Mutating a nanobody against a halobacterial output domain protein

The target is an archaeal halobacterial output domain-containing protein: MEADELQEMLEANGELMVAVADFDQPLELHLHDAEIDEESVRLELTDGVLTFEIDAVTGAWQHTHSLADLGLE

The starting nanobody, numbered sequentially along its chain, is: QVQLVESGGGLVQPGGSLRLSCAASGFTFSGTFMNWVRQPPGKGLEWVSGIGPGERVIVYADSVEGRFTIIRDNDKKMVYLQMTSLKTEDTAVYYCAKDSGLFSLDRRRTFDHEGQGTQVTVSS

Predicted structure:
């Protein structure tokens, strides 16, 4: 996964789900909380800062909300 | 038997630096997520930083980000905490702690430490 690809996906949707090695669940990136460099991602958490290398990314996908998820069905 | 031995603490003035060390044995160190936690005087444990097995994932608490650096050496089975720009609020007993190999974003979990810790005192 390249940094430009991650940045483009994040900018297109405002948020992005990312699978990262060494974590027990996917991370949710928000455009205002994530800074993507060529080699790493810096993610602001509620009470901390997480940095992971781009090569630790094992998958990335857009979070798709259904009408049920939004309470509209 | 799991053993974690902390060292490198001391008395330092505000703005100063220290490097803490943690020697690990009794488990598969290279496959384990490692953490530093601290206990300020009269308070409970506070998580400080963590580092993944491959060094590709590093996490800092807001209070230390930009000032502390966590480092691991799998060959020597060591974890370090390089502390700079120290503040009086950093005064605590520092412990290293291991995880089961994966880091959980639920940081409300109970922290278990194995060693006696190392005292850091930041005072004028």
């Amino acid at each position: 996964m390249e940094a430009d690809e991650l940045q483009e996906m994040l900018e297109a949707n405002g948020e992005l789900m990312v699978a990262v090695a060494d974590f027990d669940q996917p991370l949710e990136l928000h455009l205002h909380d994530a800074e993507i460099d060529e080699e790493s991602v810096r993610l602001e958490l509620t009470d901390g800062v997480l940095t992971f290398e781009i090569d630790a990314v094992t998958g990335a996908w857009q979070h798709t909300h259904s009408l049920a998820d939004l309470g509209l069905e | 038997q799991v053993q974690l031995v902390e060292s490198g603490g001391g008395l330092v003035q505000p703005g100063g630096s220290l490097r803490l060390s943690c020697a690990a044995s009794g488990f598969t160190f290279s496959g384990t997520f490692m953490n530093w936690v601290r206990q300020p005087p009269g308070k409970g444990l506070e998580w400080v930083s963590g580092i993944g097995p491959g060094e590709r994932v590093i996490v800092y608490a807001d209070s230390v980000e930009g000032r502390f650096t966590i480092i691991r050496d799998n060959d020597k089975k060591m974890v370090y905490l390089q502390m700079t720009s120290l503040k009086t609020e950093d005064t605590a007993v520092y412990y290293c702690a291991k995880d089961s190999g994966l880091f959980s974003l639920d940081r409300r979990r109970t922290f278990d430490h194995e060693g006696q810790g190392t005292q850091v005192t930041v005072s004028s």

All structures and binding effects here are computed predictions, not measurements.

The first variant is G54R+I58V+F111L. Binder G54 grazes target D22, I58 forms a backbone hydrogen bond with target T51, and F111 has no stable target contact. Swapped into the starting nanobody, these mutations boost predicted binding, and the variant becomes the current lead. V58 keeps the backbone bond, R54 and L111 make no lasting contact, and binder R108 gains a salt bridge to target D47. That bridge may help, but no single mutation can be credited.

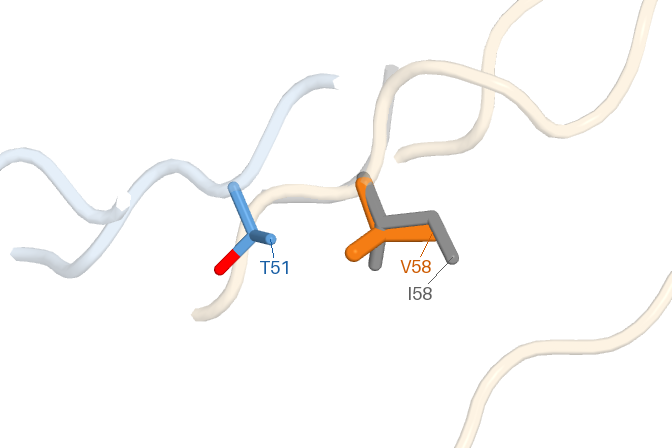
I58V beside target T51, with the old side chain gray, the new one orange and the target blue. The close-ups each come from a single predicted structure, whose polar contacts are dashed; some don't hold up in repeat predictions, and the text doesn't count them.

L102I alters a binder leucine that rests against target D22, F23 and D24. All told, this variant is predicted to bind more weakly than the current lead. I102 retains only F23, and binder R56 stops packing against target D55. Isoleucine branches closer to the backbone, which may fit this target loop less well.

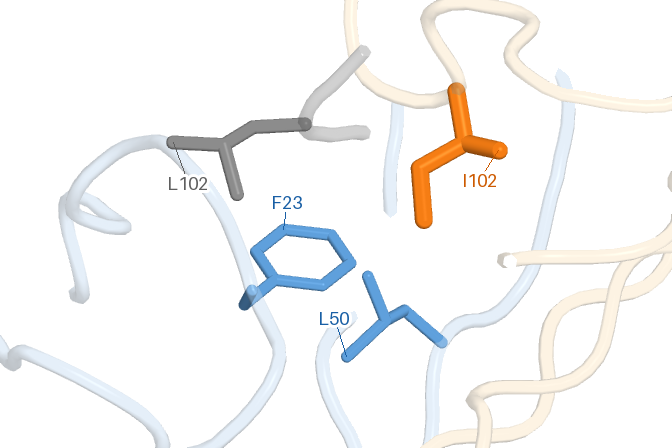
L102I near target F23 and L50, with the old binder overlaid on the new pose.

F103R replaces a binder phenylalanine that packs against target F23 and forms backbone hydrogen bonds with target D22 and D24. After F103R, the binder shows a computed loss in affinity. R103 forms a salt bridge with D24 but gives up the backbone bonds and the F23 contact, while binder D62 loses hold of target G48. A charge pair seems a poor trade for aromatic packing and backbone pairing.

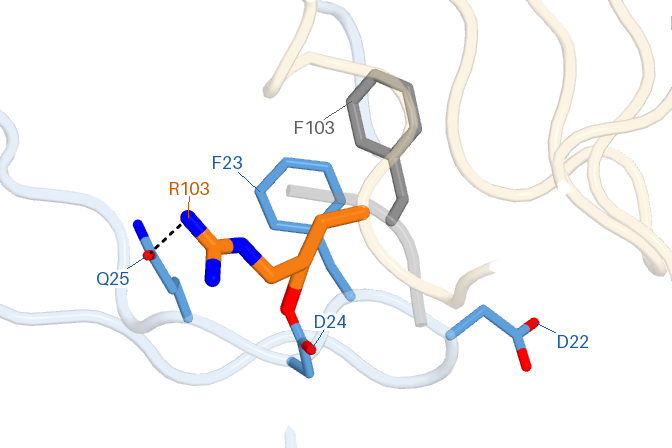
F103R with target D22, F23, D24 and Q25.

D106G removes a binder side chain that only brushes target Q25. The modelled grip on the target loosens. G106 has no stable contact, and although binder F33, R56 and V57 gain interactions, L102 comes away from target D22, F23 and D24. Glycine's flexibility may unsettle the loop that positions L102.

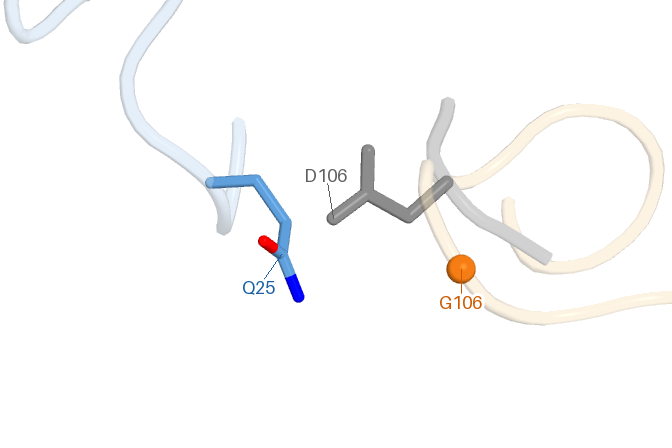
D106G beside target Q25.

R109Y changes a binder arginine that has no consistent partner on the target. The variant is expected to bind better, and it becomes the current lead. Y109 hydrogen-bonds to target D47, though binder R56 no longer packs against target D55. The stiffer tyrosine probably presents a donor to the D47 carboxylate more reliably than arginine does.

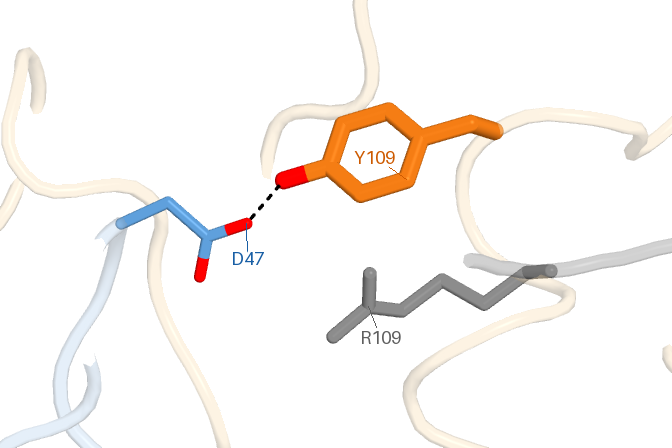
R109Y near target D47, with the old binder overlaid on the new pose.

R56I alters a binder arginine that pairs backbones with target E53, packs against target E53 and A56, and hydrogen-bonds to the backbone of target D55. In a word, the prediction is worse. I56 preserves everything except the bond to D55, which suggests that this acidic patch favors a side chain with a polar, positive tip.

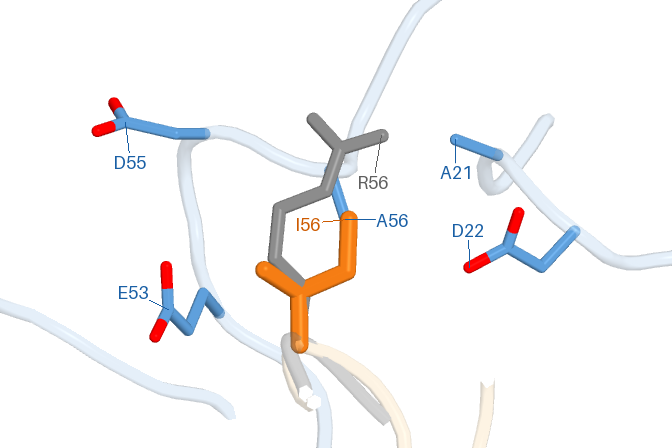
R56I among target D22, E53, D55 and A56.

S104R replaces a binder serine that hydrogen-bonds to target D24. Placed in the current lead, it impairs predicted binding. R104 packs against D24 and forms a salt bridge with it, but binder R107 loses its own bridge to that residue. The arginines may simply compete for the same carboxylate.

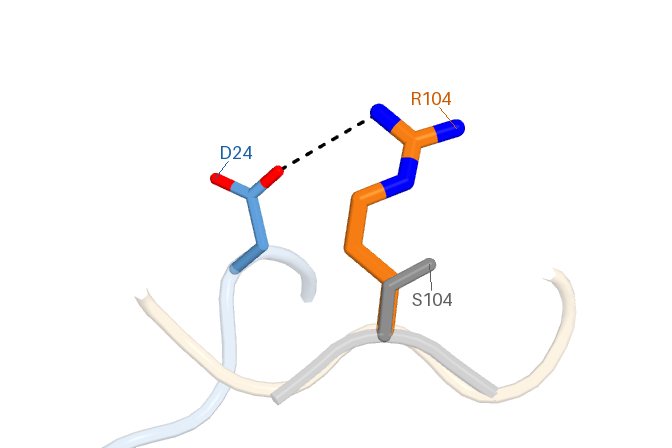
S104R beside target D24.

S104Y puts an aromatic ring in place of the same serine, the partner of target D24. Overall, the variant is predicted to bind far more weakly. Y104 lies against target F23, L27, L45 and L50, but its position no longer bonds to D24, and binder L102 leaves target D22 and D24. The ring appears to reach the hydrophobic patch at the cost of displacing its own loop.

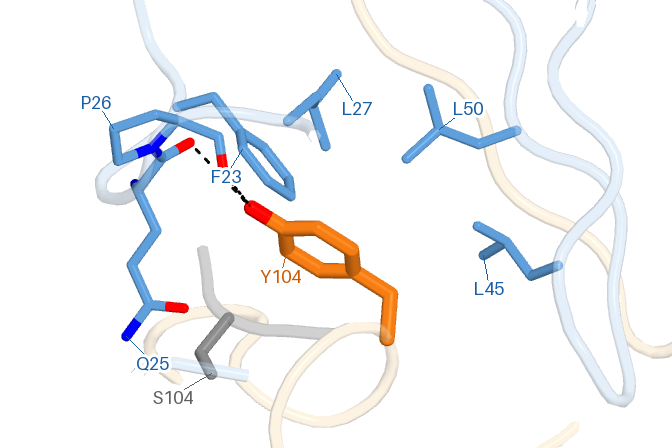
S104Y among target F23, L27, L45 and L50, with the old binder overlaid on the new pose.

R56K returns to the binder arginine that contacts target E53, D55 and A56. After this mutation, the binder shows a computed gain in affinity, so K56 joins the current lead. Lysine keeps the backbone bond and packing, and it now packs against D55 and forms a salt bridge with it. Together with R56I, this suggests that positive charge matters here and that lysine places it better.

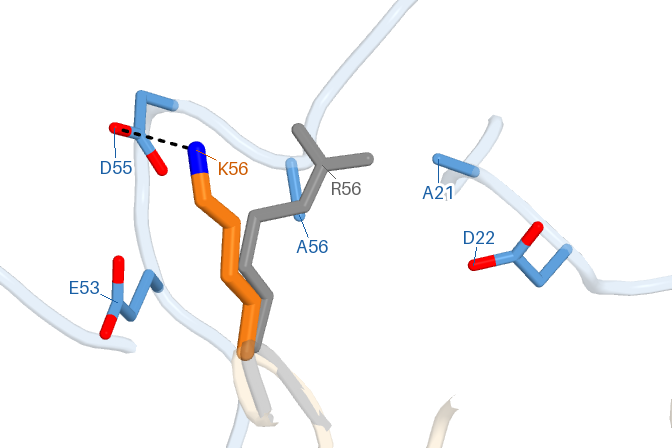
R56K among target D22, E53, D55 and A56.

V58T changes the binder valine whose backbone bonds to target T51. The predicted grip neither tightens nor loosens, and the current lead keeps valine. T58 makes the same bond, though binder V57 loses contact with target F52. A contact made through the backbone plausibly tolerates either of these similarly shaped side chains.

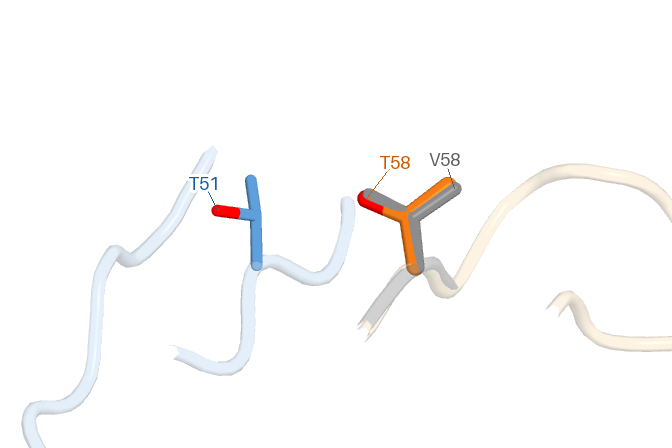
V58T beside target T51.

E55D+V59I alters binder E55, which skims target E53, and binder V59, which packs against target L50. This variant is expected to bind worse. Binder D55 remains peripheral and I59 adds a contact with target L45, while binder L102 loses target F23. That loss may outweigh the added packing, but the mutations' effects cannot be separated.

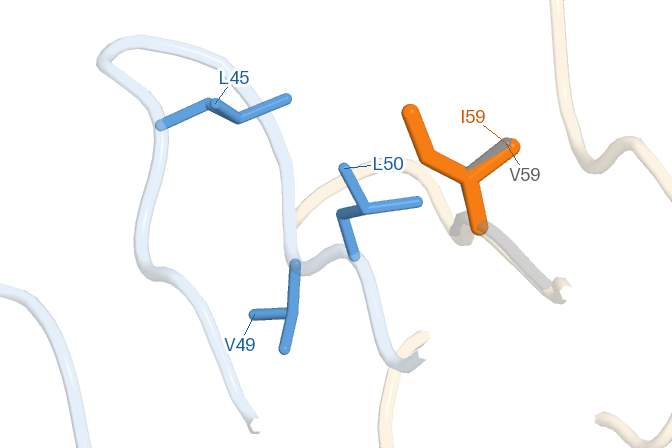
V59I near target L45, V49 and L50.

G52A adds a methyl group at a binder position with no stable target contact. The computed verdict, in short, is much worse. A52 only grazes target D22, and the contacts do not explain so large a drop. The site may need glycine's small size or its unusual backbone angles.

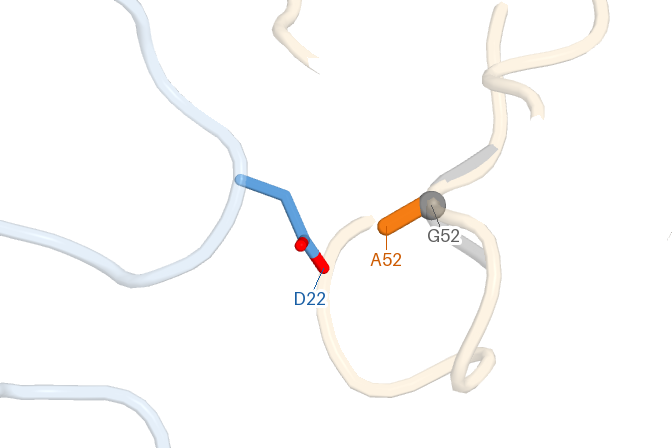
G52A beside target D22.

V57I+S104T enlarges binder V57, which sits against target F23 and F52, and binder S104, which hydrogen-bonds to target D24. Introduced into the current lead, the pair boosts predicted binding and is carried forward. I57 also reaches target L50, and T104 trades the hydrogen bond for packing against target D24 and Q25. Binder F33, K56 and F103 gain interactions with target F23, E53 and D24, respectively, although K56 and L102 shed some packing. Slightly larger side chains may fill the interface better, but neither mutation is tested alone.

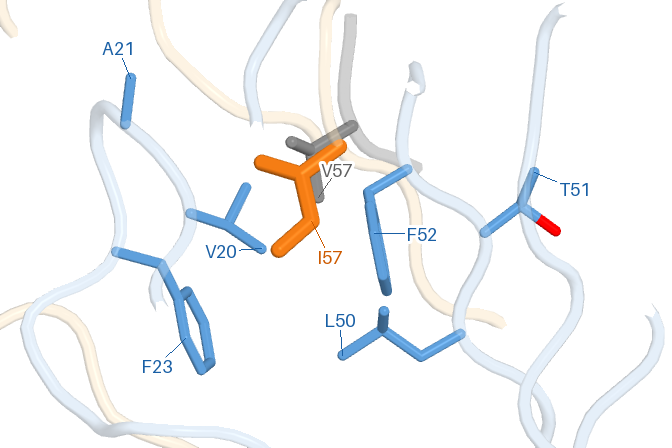
V57I among target V20, F23, L50 and F52.

V58T is now tried next to I57, with binder V58 still paired to the backbone of target T51. All told, the variant is predicted to bind no differently, and valine stays. The backbone bond persists, again suggesting that a hydroxyl here adds little and costs little.

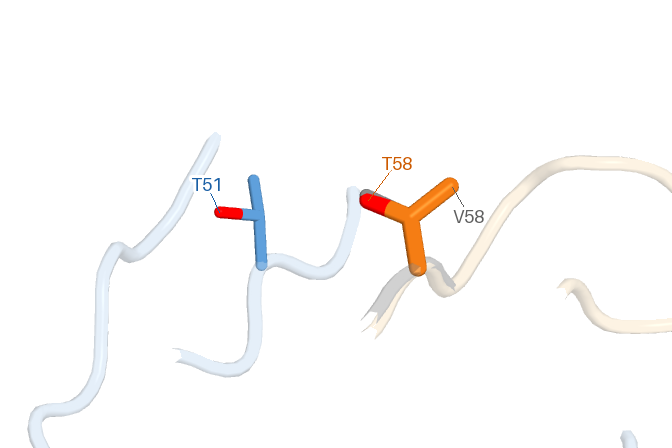
V58T with target T51.

T104S+L105V shortens two binder residues. T104 packs against target D24 and Q25, while L105 touches target F23, Q25 and L45 and makes a backbone hydrogen bond to Q25. After these mutations, the binder shows a large loss in predicted affinity. S104 recovers its bond to D24, but V105 scarcely reaches F23 and L45, and binder F33 and K56 also lose contacts. Valine may be too short for this hydrophobic patch, though T104S could share the blame.

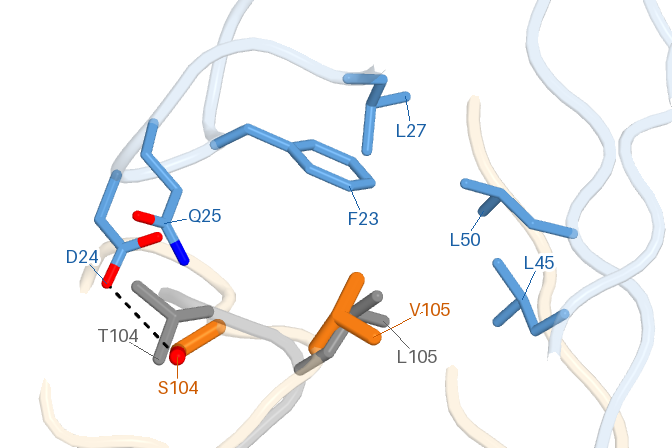
T104S+L105V near target F23, D24, Q25 and L45.

F103W+L105G+Y109N changes binder F103, which contacts target F23 and D24, binder L105, which contacts target F23, Q25 and L45, and binder Y109, which bonds to target D47. The modelled grip loosens greatly. W103 packs against L45 instead, G105 and N109 make no lasting contact, and binder T104 leaves target D24 and Q25. The loop seems to lose its seating, and any of the mutations could contribute.

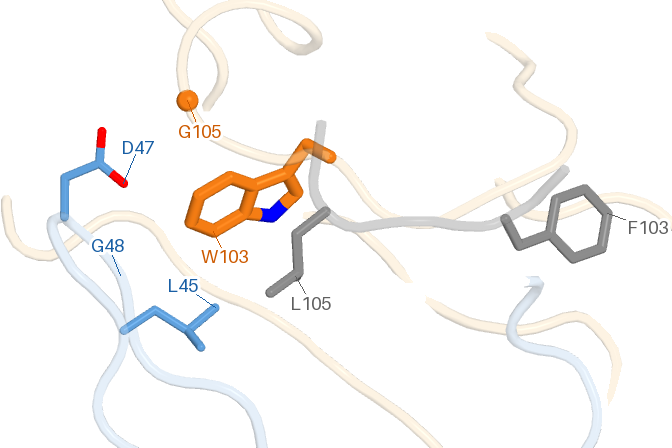
F103W+L105G near target L45, D47 and G48, with the old binder overlaid on the new pose.

G31N+V58T+T104S alters binder G31, which has no regular target partner, V58, which bonds to target T51, and T104, which rests on target D24 and Q25. The variant is expected to bind worse. N31 finds no partner, T58 keeps its bond, and S104 hydrogen-bonds to D24. Among other shifts, binder F33, K56 and I57 lose interactions with target F23, E53 and L50, respectively. Since V58T alone is neutral, T104S is a plausible cause, although G31N cannot be excluded.

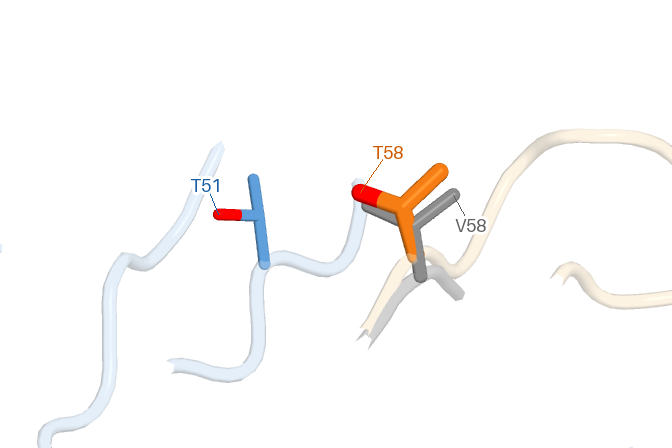
V58T, from G31N+V58T+T104S, beside target T51.

The best design overall carries G54R+R56K+V57I+I58V+S104T+R109Y+F111L and is predicted to bind far better than the starting nanobody. Its sequence is: QVQLVESGGGLVQPGGSLRLSCAASGFTFSGTFMNWVRQPPGKGLEWVSGIGPREKIVVYADSVEGRFTIIRDNDKKMVYLQMTSLKTEDTAVYYCAKDSGLFTLDRRYTLDHEGQGTQVTVSS

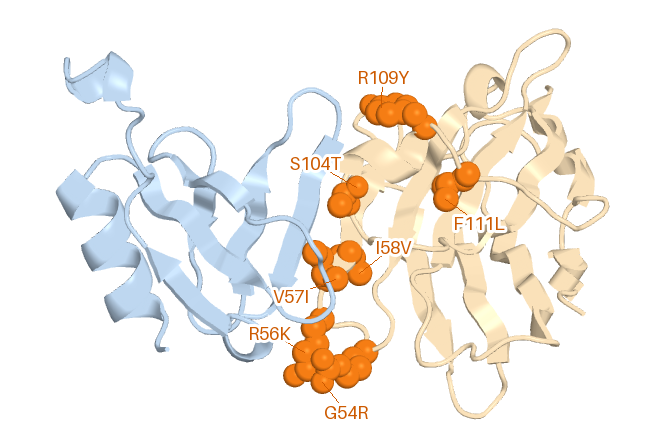
The final complex, with the target pale blue, the binder pale orange and the mutated side chains as orange spheres.

The predictions favor a binder that pairs its backbone with the target's, using binder positions 56, 58, 60 and 62 against target E53, T51, V49 and D47. Along this stretch, position 56 prefers a positive side chain, with lysine the best tried, and position 58 accepts valine or threonine. Hydrophobic residues at 57 and 59, isoleucine and valine in the best design, cover target F23, L50 and F52. The binder's long loop grips the region from target F23 to Q25, and it fares best with leucine at 102, phenylalanine at 103, a small residue such as threonine at 104 and leucine at 105. Around this core, binder R54 meets target D22, binder E65 meets target R42, and binder R108 and Y109 offer a positive charge and a hydrogen bond to target D47.

The predictions disfavor adding even a methyl group at binder position 52, placing glycine at 106, or putting a bulky residue at 104. Variants that shorten 105 also fare badly. A new salt bridge or hydrophobic contact is unlikely to pay if it disturbs the loop's existing hold on the target.